# Tuning a minibinder against a DUF4248 protein

The target is a DUF4248 domain-containing protein from Bacteroidaceae, or possibly one domain of it. The site combines its charged N-terminal stretch with a more hydrophobic patch involving its C-terminal end.

Target sequence: MKELIEEKKFEMRAYDKVELALLYCPGRSAESALKTLMRWIKQCQPLMQALGGIGYNVRRHRFLRQEVEQIVRHLGEP

Starting binder, 85 residues: EELLDRAARLFRRGEISQEELLELVREYFREEGITSARAARRVLRRLERRYRRLIETGRIAQRERYKEERKILRYAIEEVARELQ

This is the structural model for those sequences.
Amino acid sequence: MKELIEEKKFEMRAYDKVELALLYCPGRSAESALKTLMRWIKQCQPLMQALGGIGYNVRRHRFLRQEVEQIVRHLGEP
Amino acid sequence: EELLDRAARLFRRGEISQEELLELVREYFREEGITSARAARRVLRRLERRYRRLIETGRIAQRERYKEERKILRYAIEEVARELQ
């Protein structure tokens, strides 16, 4: 008998960078998860170009909704 | 195998415990009539071939997610397989 377990769905919205990183890399430290997510972003040149085109600010602690949309489009959902 | 994939995903996200993960694997084995360690490991080999294909075709985050989920399922199936010996 299979038990139905409710699964949380990913929301397309603005996130703190650490918050999104932990969705992509659950169970890791905030620092490790963020470093990993930022590495993936930097490895993907089309994503870096898309972020630059919409005003991405590397010093800001949040990804805006449009930036999250570009990240998910290029890297996949968490 | 859909139950197994969901179980690994939920465990990776921290939404179920290790004990819940193992019970889902036991439930799957009961429903599929898997009663020996040999049969359980055959399921694992088939599943790992499927995960290899998913990893080879995924985007960066998808590949890393599938690698982690594969590791979780290997652990859980091996644990339940030991119960069947």

All structures and outcomes here come from computer modelling, so treat them as plausible predictions that no experiment has checked.

Initially, binder helices 1 and 2 face the target's Met1 to Lys8, while helix 4 and the preceding loop meet target Tyr24, Trp40 and the stretch from Arg73 to Pro78. Each mutant is made from, and compared with, the best design so far, which I'll call the incumbent.

## Helix 4 and its preceding loop

In comparison to the incumbent, the binder carrying R59D shows a large loss of predicted affinity. Binder Arg59 hydrogen-bonds to the backbone of target Arg73 and rests against Leu75. Aspartate is shorter and cannot donate that bond, which may explain the loss, but the mutant's placement is too uncertain to read new contacts from.

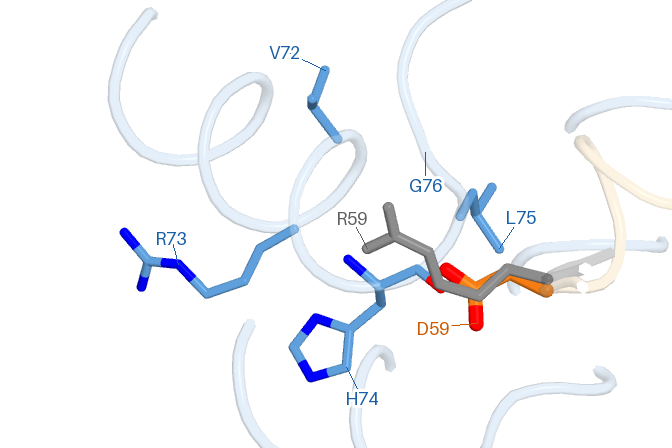
R59D near target Val72 to Gly76, with the old side chain gray, the new one orange and target residues blue. Here and below, any dashes link polar atoms that lie close in one sampled model; the discussion ignores those that don't recur across predictions.

E64Y yields a binder predicted to grip the target more firmly than the incumbent. Binder Glu64 lies against target Trp40; tyrosine keeps that contact, reaches Cys25 and hydrogen-bonds to Arg28. An aromatic ring with a polar tip plausibly suits this mixed surface. Binder Arg12 also picks up target Pro26, and the swap is kept.

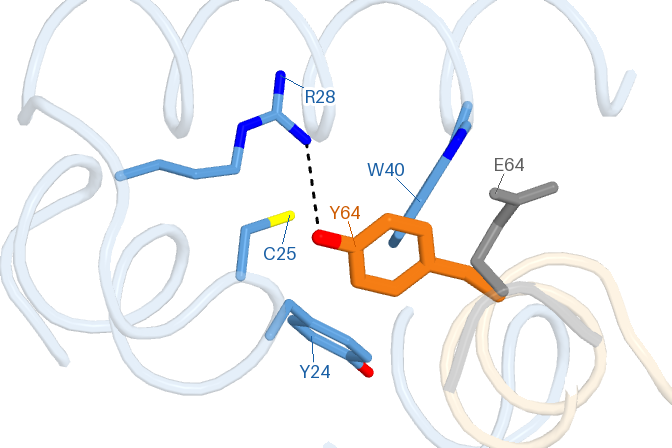
E64Y among target Tyr24, Cys25, Arg28 and Trp40.

## Around the target's Lys2 and Glu7

L3E seems to enhance modelled affinity. In the incumbent, binder Leu3 has no consistent partner, whereas glutamate forms a salt bridge with target Lys2, a likely source of the gain. Binder Arg6 also engages target Glu7 and the Ile5 backbone, and binder Glu15 bonds to the backbone of target Lys8. This mutant becomes the incumbent.

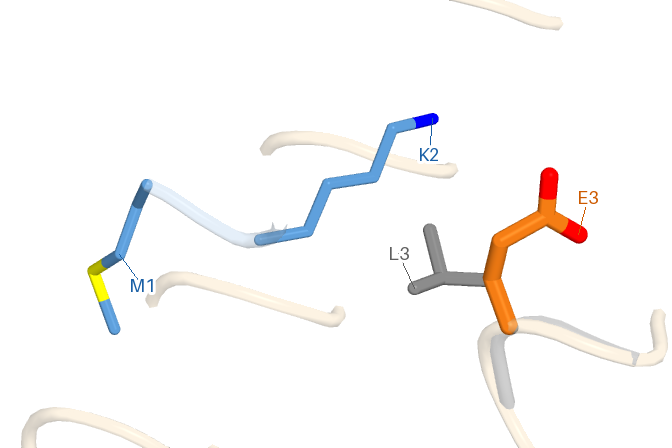
L3E beside target Met1 and Lys2.

Against that incumbent, the E31R mutant shows a loss of predicted affinity. Binder Glu31 also pairs with target Lys2, while arginine only grazes Met1. The bridge from binder Glu3 to that lysine disappears too, suggesting that a positive charge unsettles the neighbourhood.

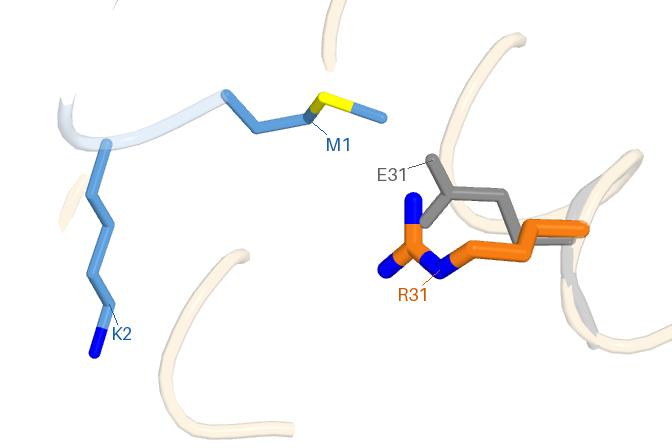
E31R beside target Met1 and Lys2.

R9K with E20R yields a binder expected to hold the target less firmly. Binder Lys9 retains the salt bridge to target Glu7 but lacks arginine's packing against it. Binder position 20 trades contact with target Met1 for a glancing touch on target Glu3. Either swap could be responsible.

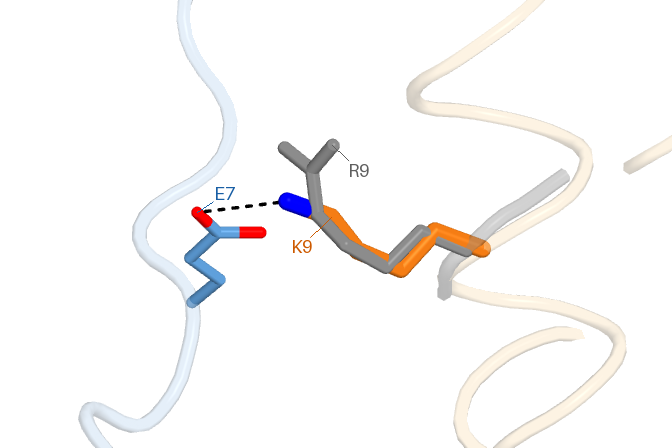
R9K next to target Glu7.

## Across both patches

E3D with Q62E seems to enhance computed affinity. Binder Asp3 preserves the bridge to target Lys2 and now packs against it as well. Binder Gln62 only skims target Leu75 and Gly76, whereas Glu62 settles onto Gly76. This comparison cannot divide the credit, and both swaps carry forward.

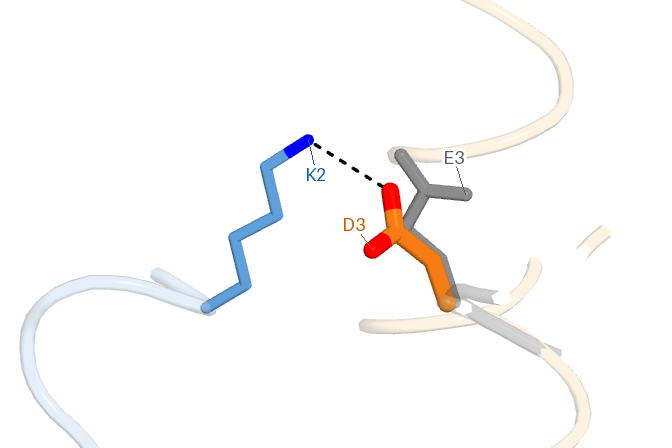
E3D next to target Lys2.

Compared with the incumbent, the binder carrying D3W and R13I shows a steep fall in predicted affinity. Binder Asp3 and Arg13 give up their salt bridges to target Lys2 and Glu7, respectively. The tryptophan finds no stable partner, and the isoleucine just brushes target Pro26. Binder Arg6 also lets go of Glu7, so lost charge pairing is a reasonable explanation.

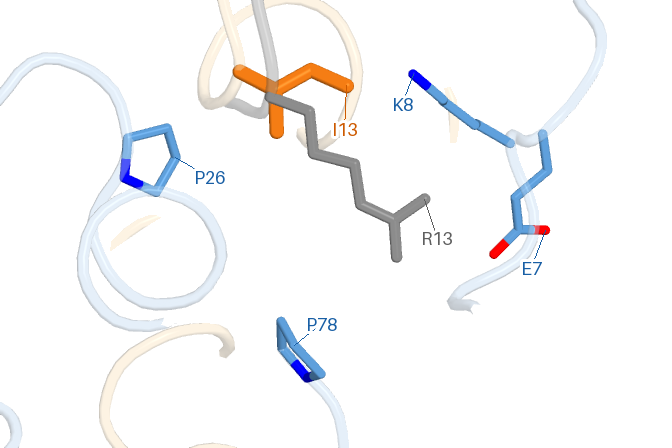
R13I with target Glu7, Lys8, Pro26 and Pro78.

E31Q yields a binder predicted to grip less firmly. Glutamine is about the size of glutamate but neutral, and the salt bridge to target Lys2 fades to a marginal contact. Together with E31R, this suggests that binder position 31 needs the negative charge itself.

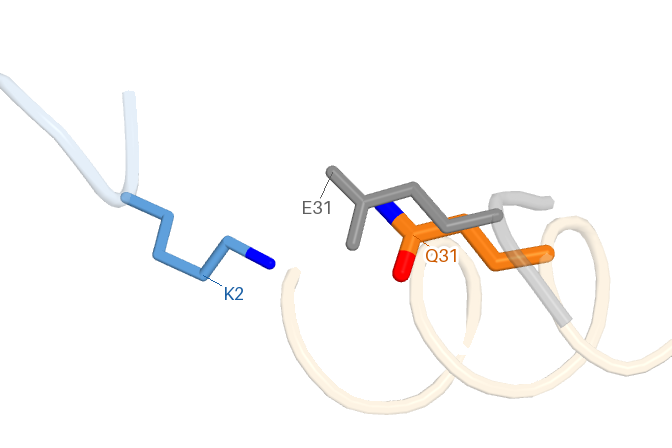
E31Q next to target Lys2.

R59N with A61G seems to diminish modelled affinity. Binder Arg59 bonds to the backbones of target Val72 and Arg73, while the shorter asparagine bonds to the His74 backbone instead. Binder Ala61 nestles against target Tyr24, Trp40 and Leu75 and shares a backbone hydrogen bond with Leu75. Glycine, lacking the methyl group, hardly reaches this patch and loses the bond. New target contacts from binder Arg13 and Arg65 apparently fail to compensate, though neither swap can be blamed alone.

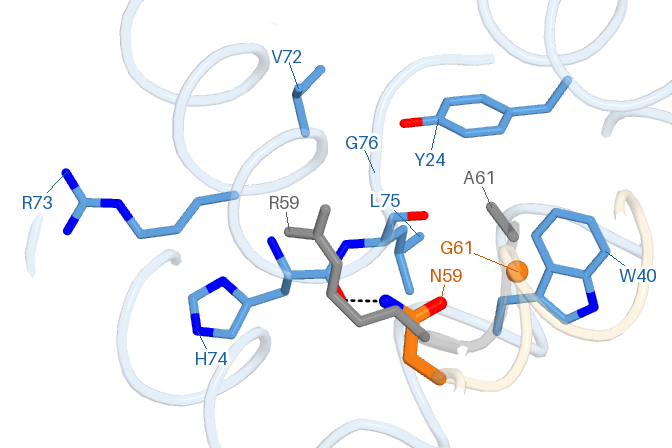
R59N and A61G with target Tyr24, Trp40 and Val72 to Gly76.

Relative to the incumbent, the R13F mutant shows a large loss of computed affinity. Phenylalanine lies against target Pro26 but cannot replace binder Arg13's salt bridge to Glu7. Binder Leu10 slips off that glutamate too. Because this swap comes alone, it argues more directly that the charge pair is worth more than the new hydrophobic contact.

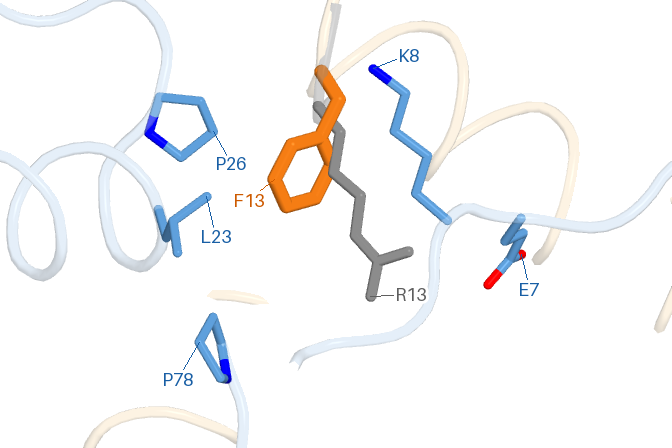
R13F with target Glu7, Lys8, Leu23, Pro26 and Pro78.

E62Q yields a binder expected to grip less firmly. Restoring glutamine removes the packing on target Gly76 and leaves only a faint touch on Leu75, while binder Arg59 loses hold of target Val72 and Gly76. Since binder Asp3 stays in place, this isolates a benefit from Glu62, although no salt bridge explains the preference for an acid.

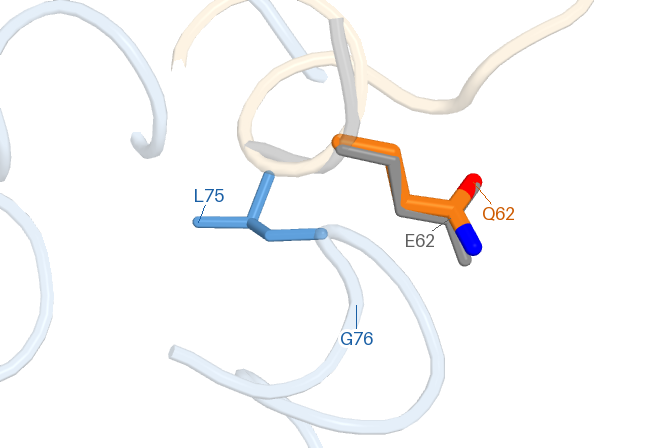
E62Q beside target Leu75 and Gly76.

## Helices 1 and 2 along the target's N-terminus

R13A with E27Q seems to diminish predicted affinity sharply. Alanine forfeits the bridge to target Glu7 and scarcely reaches Pro26. Binder Glu27 hydrogen-bonds to the backbones of target Met1 and Lys2, whereas glutamine merely leans on Lys2. Neutralizing it removes a like-charge approach to target Glu3, but any relief appears outweighed by the pair's combined losses.

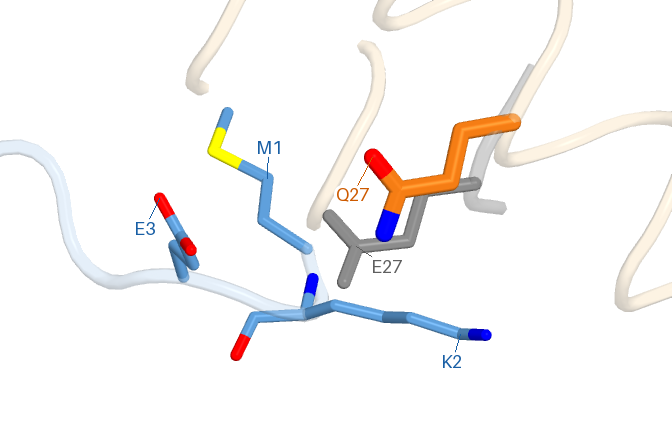
E27Q with target Met1, Lys2 and Glu3.

In comparison to the incumbent, the binder carrying L10K shows a large drop in modelled affinity. Binder Leu10 sits against target Glu7. Lysine, despite its complementary charge, makes only fleeting contact with target Glu3 and Glu7, and binder Arg6 and Glu15 lose their bonds to the target backbone. Leucine may provide a nonpolar support that positions this stretch.

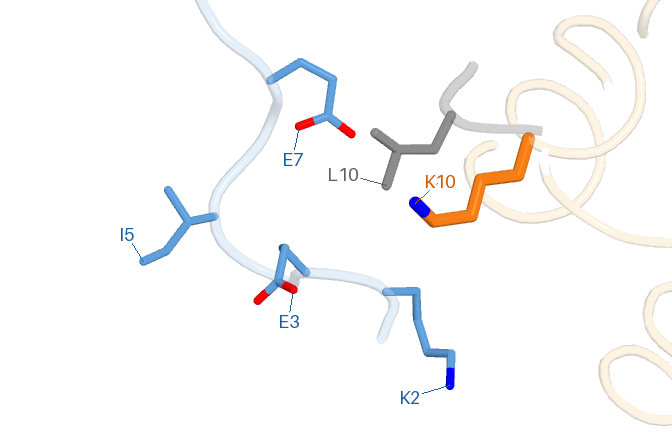
L10K among target Lys2, Glu3, Ile5 and Glu7.

R6E with E31R yields a binder predicted to grip far less firmly. Binder Arg6 bridges to target Glu7 and bonds to the Lys2 and Ile5 backbones; glutamate replaces all that with a negative charge near Glu7. Binder Arg31, meanwhile, finds no lasting contact in place of the bridge to target Lys2. E31R is already unfavorable alone, so R6E's share is uncertain.

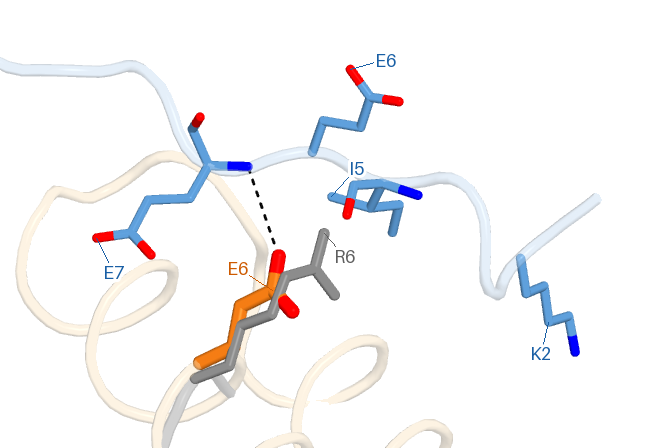
R6E with target Lys2, Ile5, Glu6 and Glu7.

E23W seems to diminish computed affinity. Both side chains rest against target Met1, so that contact explains little. However, binder Leu24 loses target Met1 and Ile5, and binder Arg6 loses its bond to the target's Lys2 backbone. The bulky ring may be disturbing the fit nearby.

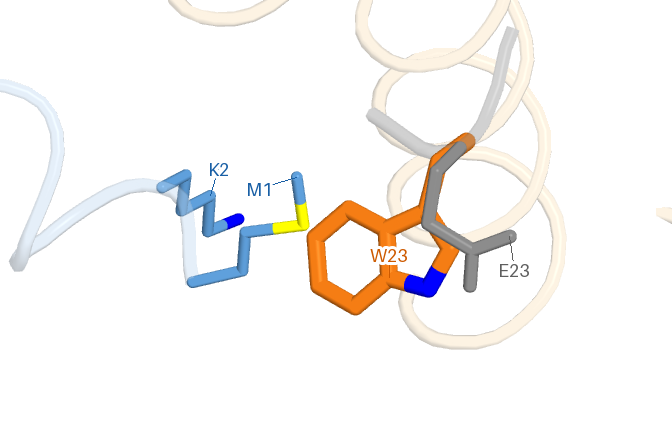
E23W beside target Met1 and Lys2.

Next to the incumbent, the E20L mutant shows essentially no change in predicted affinity. Leucine keeps glutamate's contact with target Met1 and adds Ile5, but binder Ile16 loses its own contact with Ile5. The changes may simply cancel, and the swap is not kept.

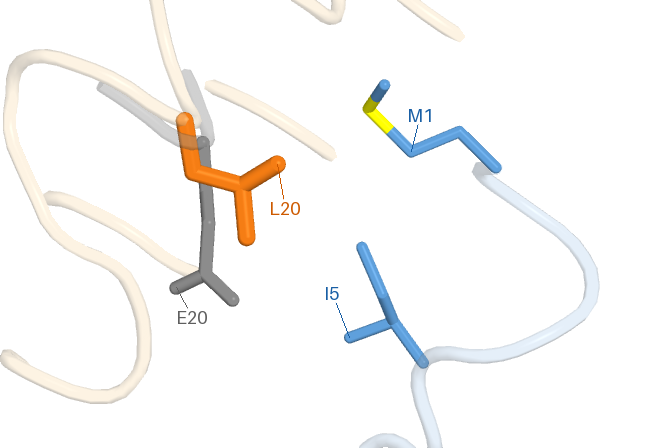
E20L beside target Met1 and Ile5.

## The whole interface

The best design carries L3D (by way of L3E), Q62E and E64Y. It is predicted to bind far better than the starting binder, and its interface is modelled with confidence.

Final sequence: EEDLDRAARLFRRGEISQEELLELVREYFREEGITSARAARRVLRRLERRYRRLIETGRIAERYRYKEERKILRYAIEEVARELQ

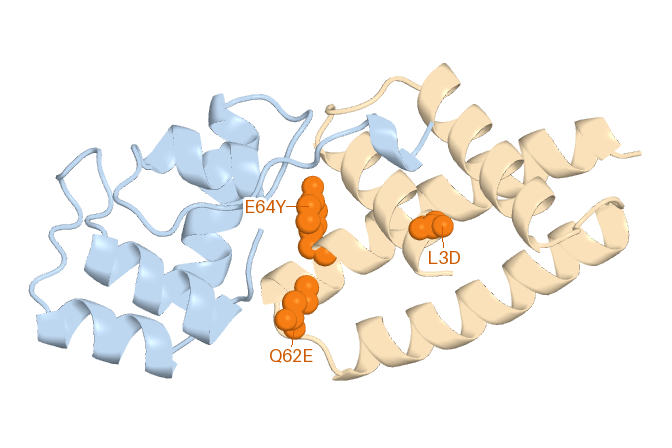
The final complex, with the target pale blue, the binder pale orange and the side chains changed by L3D, Q62E and E64Y as orange spheres.

Along the target's N-terminal stretch, the predictions favor matched charges: acids at binder positions 3 and 31 for target Lys2, and arginines at 6, 9 and 13 for target Glu7. Single swaps support this at 3, 13 and 31, while the case for Arg6, Arg9 and the backbone-bonding Glu27 rests on contacts and paired swaps. Binder position 10 prefers leucine to lysine, and position 20 accepts either glutamate or leucine.

At the other patch, they favor a long hydrogen-bond donor, Arg59, for the target backbone, with the binder's nonpolar Ile60 and Ala61 against target Trp40 and Leu75. Of those, Ile60 is untested and Ala61 is changed only in a pair. The binder also benefits from Glu62 on target Gly76 and from Tyr64 spanning target Cys25, Arg28 and Trp40.

The predictions argue against an acid at binder position 59, tryptophan at 23, and trading salt bridges for hydrophobic side chains. Judge each swap by its neighbours too, since a residue can keep its own contact while those around it lose theirs.